# Nanobody swaps at a helix-and-loop site on HypA

A lone phenylalanine sits among the helix and loop residues that form this site on HypA, a hydrogenase maturation factor from Desulfovibrionaceae. The binder is a nanobody. Every structure and outcome described here is computed, and none is measured.

Target sequence: MHEISLMSDIMRIATEELVRHGGRRLTLVRVRYGVLNQIVPDAMRMAFDAFIAGTPHEGAALELKEEPLRLRCRGCGKEREAASREEMFRPCPSCGKFAGFECRAGDGIFLDHLEAE

Starting nanobody: QVQLVETGGGSVQAGDSLTLSCAASERIDSFVNIGWYRQVPGKEREPVAALNVLIDIKNYADSVEGRFTISRDNAKNTMYLRMSSLKPEDTAVYYCAAISLDPARGLQRYWGQGTQVTVSS

Folding the sequences together gives this model.
Amino acid sequence: MHEISLMSDIMRIATEELVRHGGRRLTLVRVRYGVLNQIVPDAMRMAFDAFIAGTPHEGAALELKEEPLRLRCRGCGKEREAASREEMFRPCPSCGKFAGFECRAGDGIFLDHLEAE
Amino acid sequence: QVQLVETGGGSVQAGDSLTLSCAASERIDSFVNIGWYRQVPGKEREPVAALNVLIDIKNYADSVEGRFTISRDNAKNTMYLRMSSLKPEDTAVYYCAAISLDPARGLQRYWGQGTQVTVSS
């Protein structure tokens, strides 16, 4: 599953951060992700549960935060929030040109926050 | 169906070392997480050591940190628990466990039959 690979990367970062701050048990992991990643929340939760099972982190919570897509027109430079990725394939609503869009936000996956004891 | 078979249990004296083995019927690298649990009669099964297969990170219970080591040999489809400086309170039935994710069935947890470890004073 795509989500297993993503969760693997997140948990590597989370465990490195836990050690750096002297913690021994995660209690919360928050993942912030952009809408372009086509994340299936239930798959992310199952992957998280599999990673923590049988470890001191068992019982930790996972929070998933979806970030809106933010696009900048390459033609006119105007920036806007987009409701869906479909807007990347249409003319700019401000200038009407088919110049393409630069993604300013909504395309990343990040470990946003963690709590530990 | 995944089968896990523990070996290596027995009776030893405090301060001794013992290594448990767990042979799997499938490749170790097909699991997400592998580990060892232990159970004293009348108590819940508790985690002892875990290894995340994908990123090779190990976790230990506080009571065994520094004394126990989990490891694996992918070529032999076997995981191990090396226990050193054993104490009477380590006396328990030890179970190996494995966790996989199946797209159709979700999270699947498999257990071995258990092997007794007894540590005398």
């Amino acid at each position: 599953m795509h989500e297993i690979s993503l969760m693997s990367d997140i948990m590597r970062i989370a465990t490195e951060e836990l050690v750096r701050h002297g913690g021994r048990r995660l209690t919360l992991v928050r993942v912030r992700y952009g809408v372009l990643n086509q994340i299936v929340p239930d798959a992310m939760r199952m992957a998280f549960d599999a990673f923590i099972a049988g470890t001191p982190h068992e019982g930790a919570a996972l929070e998933l935060k979806e970030e809106p897509l933010r696009l900048r027109c390459r033609g006119c430079g105007k920036e806007r929030e987009a409701a869906s990725r479909e807007e990347m394939f249409r003319p700019c609503p401000s200038c009407g040109k088919f110049a393409g869009f630069e993604c300013r936000a909504g395309d990343g996956i990040f470990l946003d926050h963690l709590e530990a004891e | 169906q995944v089968q896990l078979v523990e070996t290596g249990g027995g009776s030893v004296q405090a301060g001794d070392s013992l290594t448990l083995s767990c042979a799997a019927s499938e490749r170790i690298d097909s699991f997400v997480n592998i580990g060892w649990y232990r159970q004293v009669p009348g108590k819940e099964r508790e985690p002892v050591a875990a290894l995340n297969v994908l990123i090779d990170i190990k976790n230990y219970a506080d009571s065994v940190e520094g004394r126990f080591t989990i490891s694996r040999d992918n070529a032999k489809n076997t995981m191990y628990l090396r226990m050193s400086s054993l104490k009477p309170e380590d006396t328990a039935v030890y179970y190996c466990a494995a966790i996989s994710l199946d797209p159709a069935r979700g999270l699947q947890r498999y257990w071995g039959q258990g092997t007794q470890v007894t540590v005398s004073s």

Numbering is sequential along each chain and follows no antibody scheme. Each candidate is made from, and compared with, the baseline, meaning the best design so far.

## N59I

The swap N59I in CDR2 is expected to hurt. Binder Asn59 rests against the target's loop residues Thr55 and Pro56, whereas the isoleucine candidate cannot be placed reliably, which leaves the cause unclear. The starting design remains the baseline.

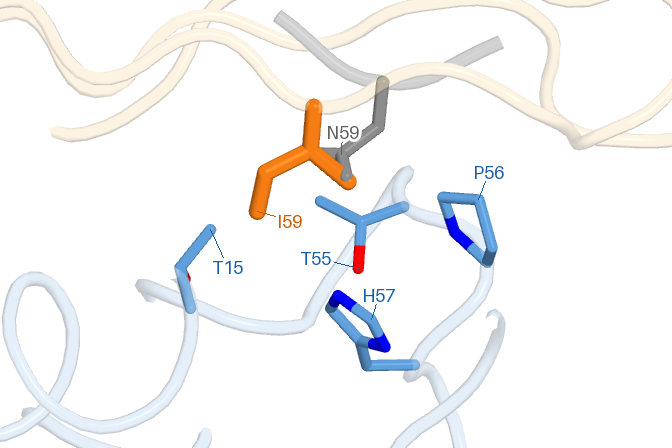
N59I beside target Thr15, Thr55, Pro56 and His57, with the old side chain gray, the new one orange and target residues blue. In every panel, a dashed line is a polar contact in that particular model; the text goes by what most predictions agree on, which may be fewer bonds.

## L107I

L107I in CDR3 is predicted to be neutral. Both isomers lie against target Asp49 and Ala50, suggesting that this contact tolerates a change in branching. Leucine stays.

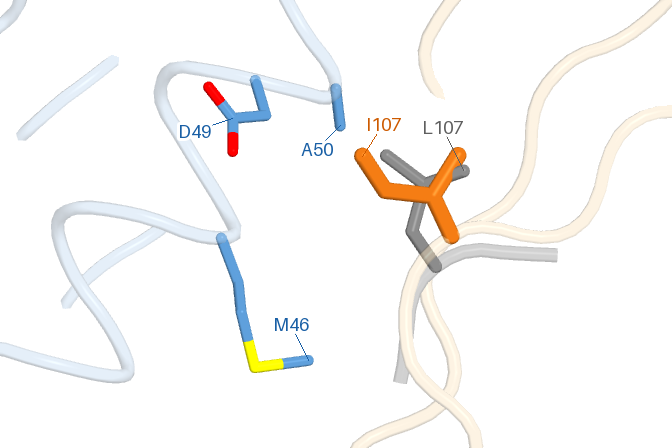
L107I with target Met46, Asp49 and Ala50.

## A50N+L101V

Together, A50N and L101V are expected to help greatly, and this candidate becomes the baseline. In CDR2, the new Asn50 keeps alanine's contact with target Thr55 and adds a hydrogen bond to the backbone of target Ala53. In CDR3, Val101 retains target Met1, Ile4 and Met46 but gives up leucine's reach to target Ala47 and Ala50. Binder Tyr37 also loses contact with target Gly54. The added bond or a better fit of valine could explain the gain, but neither swap is tested alone.

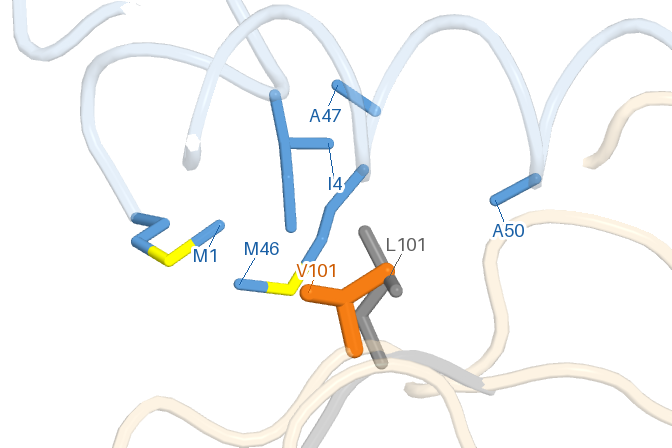
L101V with target Met1, Ile4, Met46, Ala47 and Ala50.

## N33H

N33H in CDR1 is predicted to be strongly deleterious. Binder Asn33 hydrogen-bonds to the target backbone at Ala50 and Ala53, and with histidine no dependable binding arrangement emerges. The larger ring probably cannot reproduce the geometry of the compact amide.

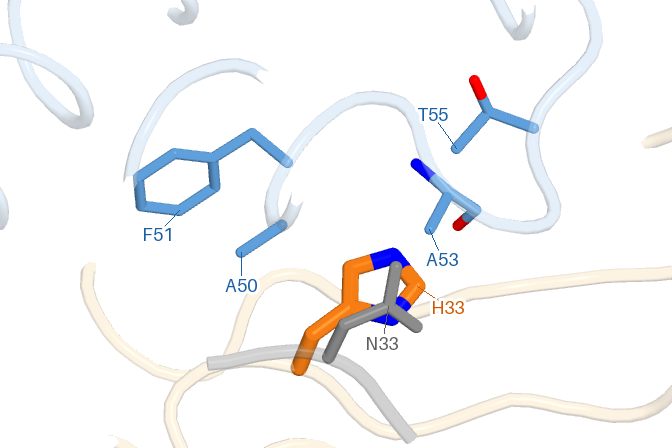
N33H with target Ala50, Phe51, Ala53 and Thr55.

## V32N

The CDR1 swap V32N is expected to hurt. Valine sits against target Ile4 and Ala50, which asparagine only grazes, plausibly because an amide suits these nonpolar side chains poorly. Binder Asn33 also loses its bond to target Ala53, and binder Ile57 leaves target Thr15. New packing against target Ala53 and Gly54 does not appear to compensate.

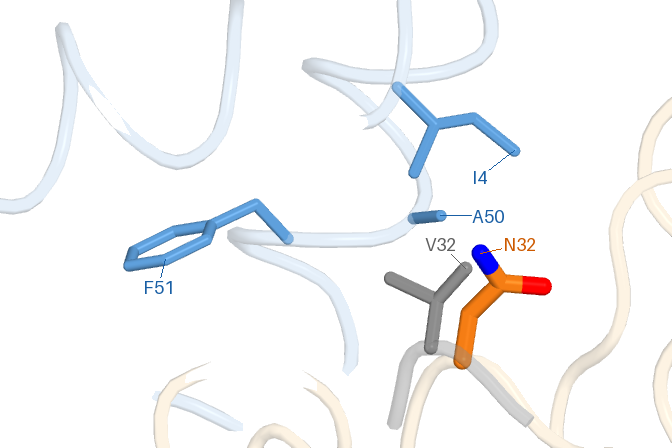
V32N with target Ile4, Ala50 and Phe51.

## I55F

I55F in CDR2 is expected to hurt badly. Binder Ile55 spans target Ser8 and Arg12 on one helix and Phe51 on another. The candidate has no reliable docked position, suggesting that a rigid aromatic ring is too bulky for this space.

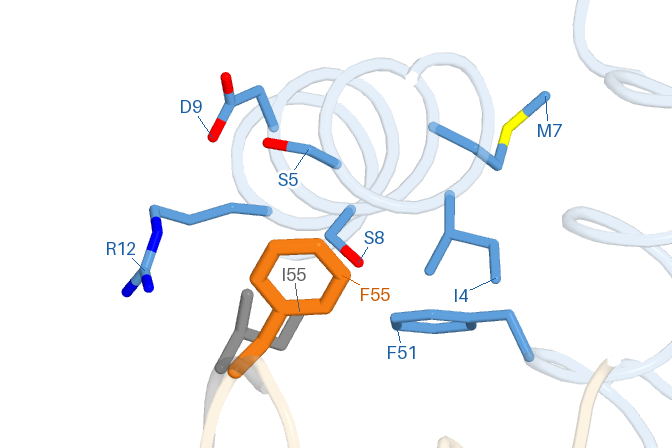
I55F laid onto the baseline's pose, with target residues including Ser8, Arg12 and Phe51.

## L54E

The CDR2 swap L54E is predicted to be neutral and is not kept. Glutamate touches target Ser8 just as leucine does, so leucine's hydrophobicity seems to contribute little here.

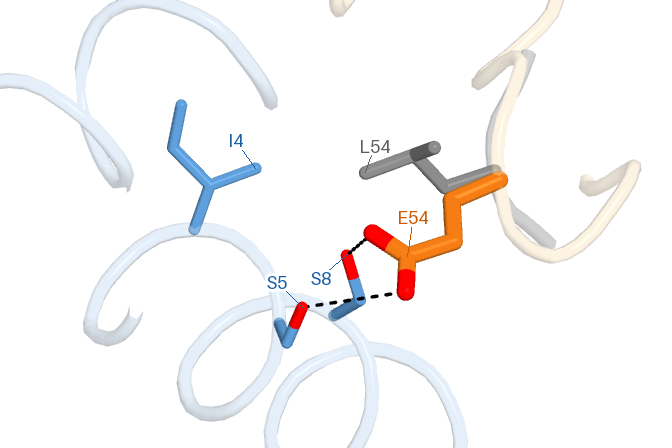
L54E with target Ile4, Ser5 and Ser8.

## I55S+I99A

Combining I55S with I99A is predicted to be highly deleterious. Binder Ser55 loses target Arg12 and only brushes Ser8 and Phe51. In CDR3, Ala99 has no stable partner, whereas isoleucine meets target Ala50. Binder Tyr37 and Ile57 gain contacts with target Gly54 and Arg12, respectively, but the loss of nonpolar surface probably outweighs them. The share due to each swap is unknown.

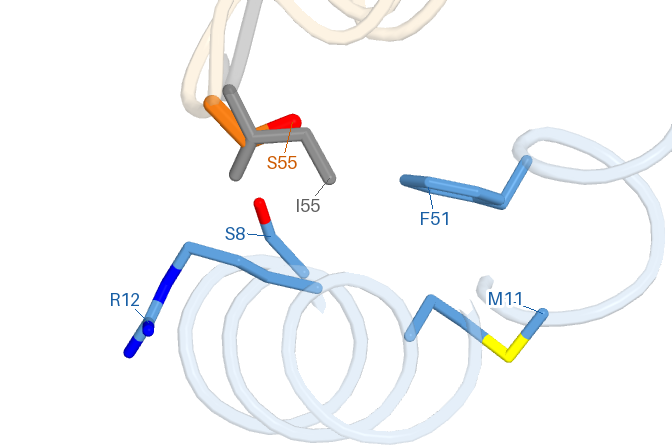
I55S with target Ser8, Met11, Arg12 and Phe51.

## P103L

P103L in CDR3 is expected to make little difference. Either residue contacts target Met1, which suggests that the proline ring is not essential at this position. The baseline keeps Pro103.

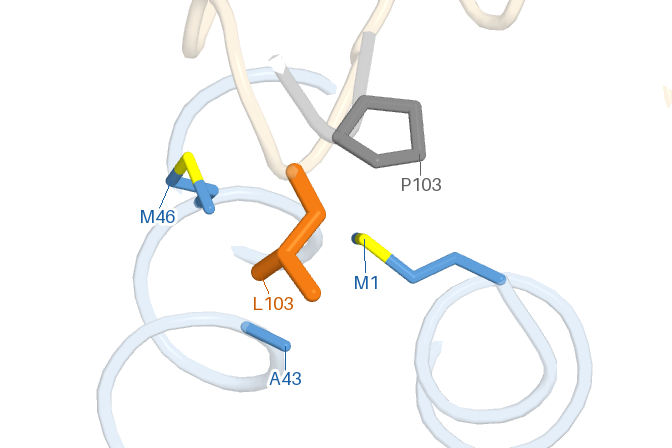
P103L with target Met1, Ala43 and Met46.

## L54P

L54P is predicted to be beneficial and joins A50N+L101V in the baseline. Binder position 54 trades its contact with target Ser8 for one with Phe51, and binder Asn52 gains a hydrogen bond to that phenylalanine's backbone. Proline restricts backbone motion and often packs well against aromatic rings, so it may hold CDR2 in a shape that supports both interactions.

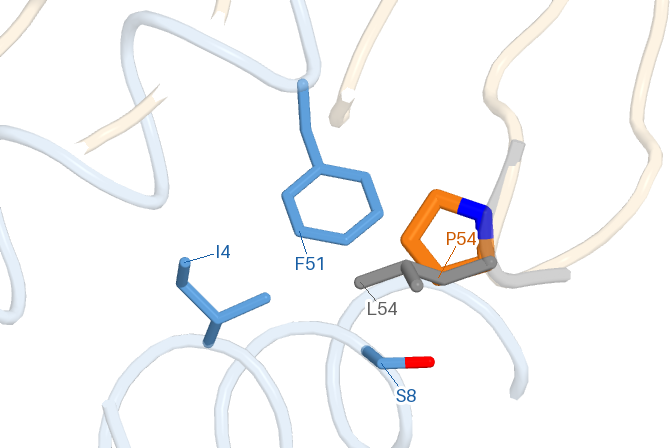
L54P with target Ile4, Ser8 and Phe51.

## N50D

N50D is expected to hurt severely. In this baseline, binder Asn50 makes only light contact with target Ala53, Gly54 and Thr55, yet aspartate leaves the complex without a trustworthy arrangement. The two residues are similar in size, so a likely cause is the replacement of a hydrogen-bond donor by a negative charge near backbone carbonyls.

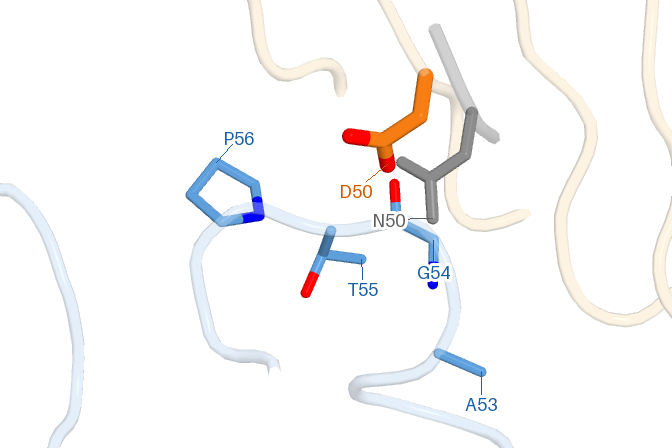
N50D with target Ala53, Gly54, Thr55 and Pro56.

## N59T

The swap N59T is predicted to be neutral, leaving the baseline unchanged. Threonine keeps asparagine's contact with target Pro56 and loses Thr55, while binder Asn50 settles against target Gly54. These small changes may offset each other.

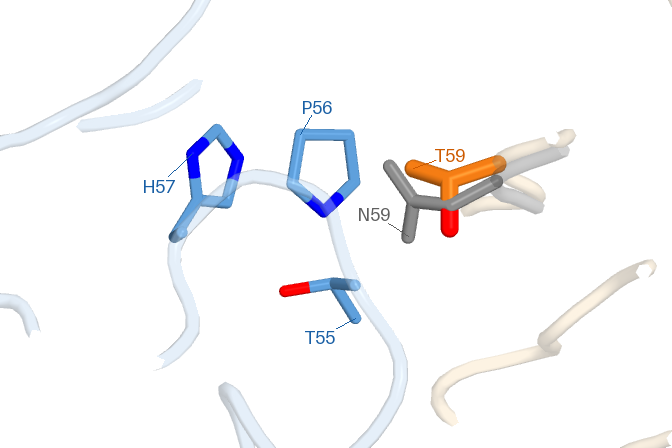
N59T with target Thr55, Pro56 and His57.

## N59L

N59L is expected to help and is carried forward. Leucine preserves the contacts with target Thr55 and Pro56 and extends to His57, and binder Asn50 again gains target Gly54. Hydrophobicity alone is an unlikely explanation, since isoleucine is predicted to be deleterious here, albeit in the starting design. Leucine branches farther from the backbone than isoleucine or threonine and may follow the target loop more closely.

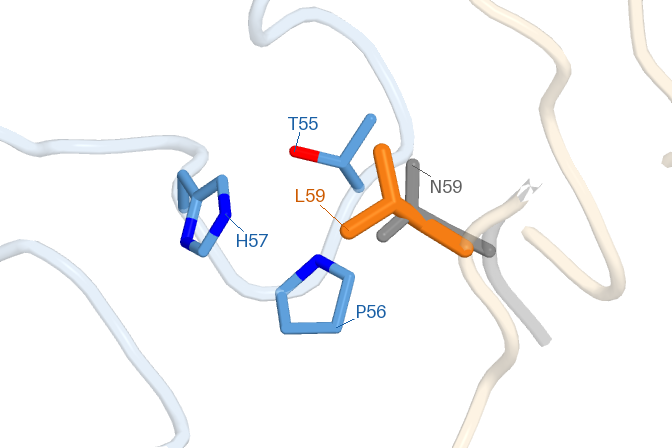
N59L with target Thr55, Pro56 and His57.

## N33D

N33D is predicted to be strongly deleterious. The baseline's bonds from binder Asn33 to the backbone of target Ala50 and Ala53 give way to a complex that cannot be modelled with confidence. Aspartate has asparagine's size but cannot donate side-chain hydrogen bonds to carbonyls. Taken with N33H, this suggests that both shape and donor chemistry matter.

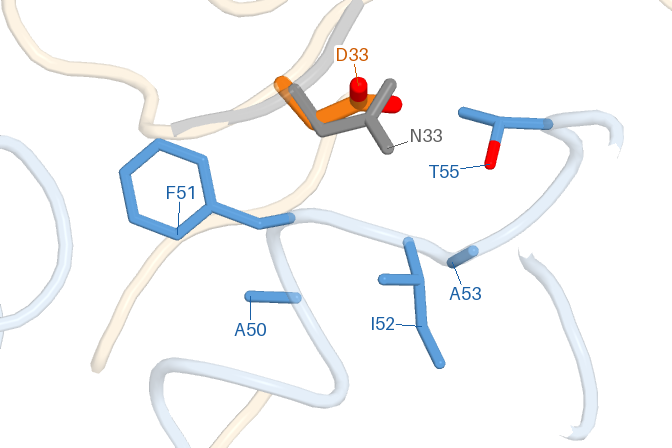
N33D laid onto the baseline's pose, with target Ala50, Phe51, Ile52, Ala53 and Thr55.

## V32W+I99Y

The paired swaps V32W and I99Y are expected to hurt greatly. Binder Val32 fits against target Ile4, Ala50 and Phe51, and binder Ile99 meets the same alanine. With two large aromatics the nanobody finds no convincing placement. Crowding is plausible, though it cannot be assigned to either swap.

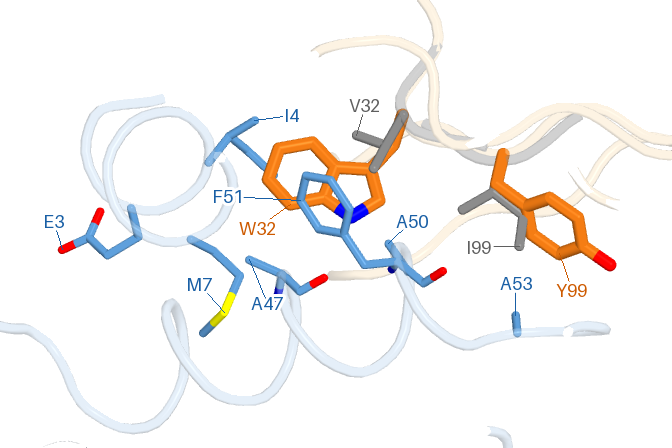
V32W+I99Y laid onto the baseline's pose, with target residues including Ile4, Ala50 and Phe51.

## P54I

P54I is predicted to be highly deleterious. Proline's contact with target Phe51 disappears, and isoleucine merely skims target Ile4 and Ser8. Binder Asn52 loses its bond to the Phe51 backbone, and binder Leu59 loses target His57, consistent with a shift across CDR2.

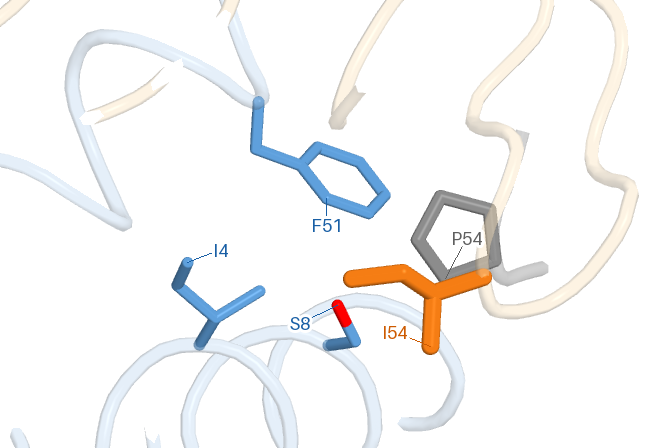
P54I with target Ile4, Ser8 and Phe51.

## P54L

The reversion P54L is expected to hurt badly. Leucine lies against target Ile4 and Ser8 instead of Phe51. Binder Asn52 loses its backbone bond to target Phe51, while binder Ile55 and Leu59 lose target Met11 and His57, respectively. Binder Asn33 and Asn50 gain bonds to the target backbone, apparently without making up the loss. This supports the inference that proline organizes the surrounding loop.

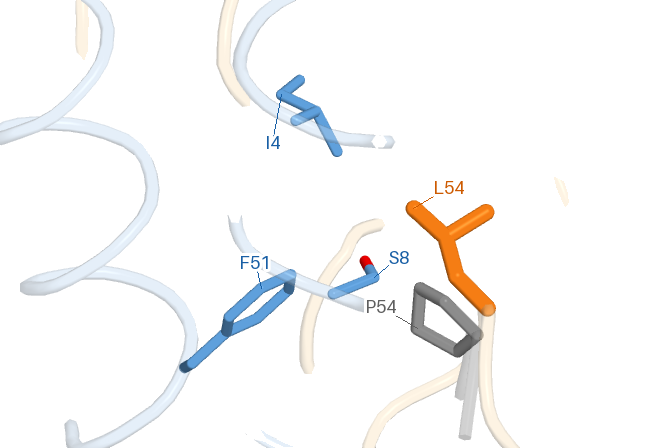
P54L with target Ile4, Ser8 and Phe51.

## V101S

The swap V101S is predicted to be severely deleterious. Binder Val101 nestles among target Met1, Ile4 and Met46, while the serine candidate yields no well-defined complex. A small hydroxyl side chain is probably a poor match for this hydrophobic cluster, which accommodates both valine and leucine.

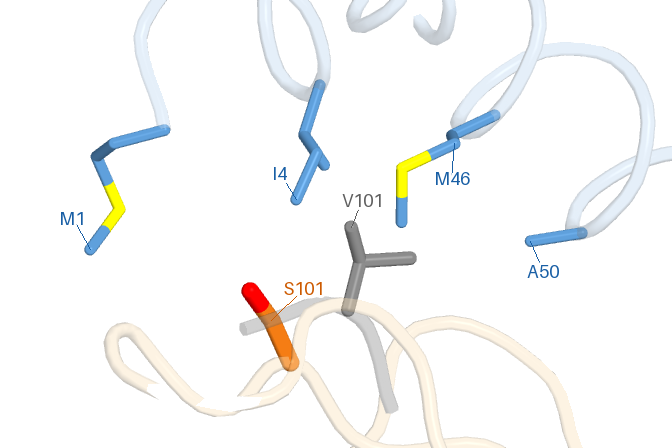
V101S with target Met1, Ile4, Met46 and Ala50.

## V32L+I55Y

V32L together with I55Y is expected to hurt greatly. In the baseline, binder Val32 contacts target Ile4, Ala50 and Phe51, and binder Ile55 contacts target Ser8, Met11, Arg12 and Phe51. Enlarging both leaves the docking uncertain. The I55F result makes tyrosine a reasonable suspect, but leucine may also contribute.

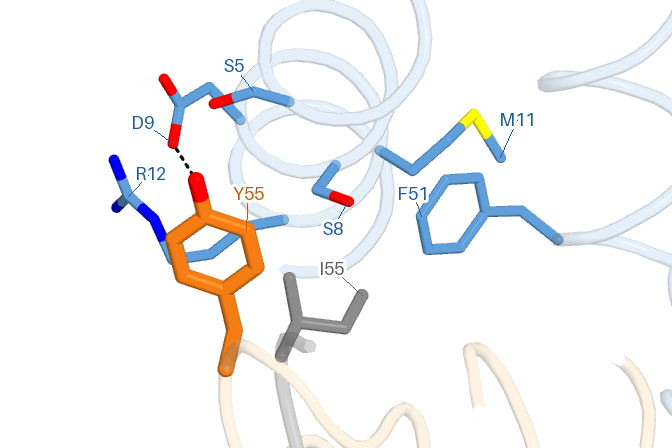
I55Y laid onto the baseline's pose, with target residues including Ser8, Met11, Arg12 and Phe51.

## A50N+L54P+N59L+L101V

The best design carries A50N+L54P+N59L+L101V. Together these swaps are predicted to be highly beneficial relative to the starting nanobody, and the interface is modelled with confidence.

Final nanobody: QVQLVETGGGSVQAGDSLTLSCAASERIDSFVNIGWYRQVPGKEREPVANLNVPIDIKLYADSVEGRFTISRDNAKNTMYLRMSSLKPEDTAVYYCAAISVDPARGLQRYWGQGTQVTVSS

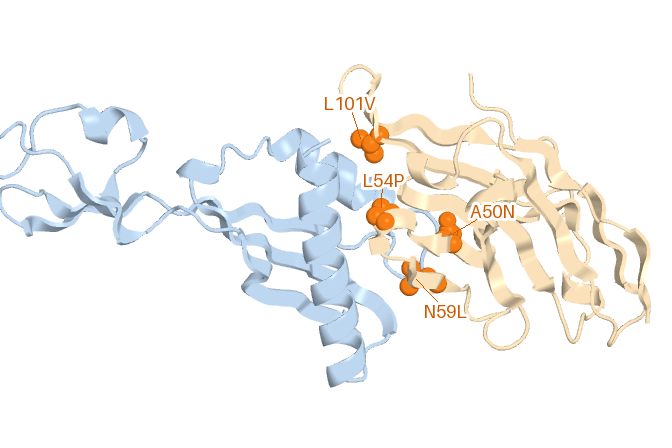
The whole final complex, with the target pale blue, the binder pale orange and side chains that differ from the start as orange spheres.

## What the predictions favor

The predictions favor compact nonpolar side chains around target Phe51, supplied by binder Val32, Pro54 and Ile55, with proline apparently also positioning binder Asn52 to bond with the target backbone. On either side, binder Val101 covers the target's Met1, Ile4 and Met46, and binder Leu59 follows the target loop from Thr55 to His57. The target backbone at Ala50 and Ala53 is best served by neutral amides, binder Asn33 and Asn50. Binder positions 103 and 107 tolerate the aliphatic alternatives tried.

The changes to avoid in the binder, by the same predictions, are aspartate at 33 or 50, histidine at 33, small polar residues at 32 or 101, an aromatic ring at 55, isoleucine at 59, and leucine or isoleucine in place of Pro54. Shrinking 55 and 99 together is also disfavored, as is enlarging 32 along with 55 or 99. Overall, predicted binding is best with closely fitted aliphatic side chains and uncharged hydrogen-bond donors facing the target's backbone.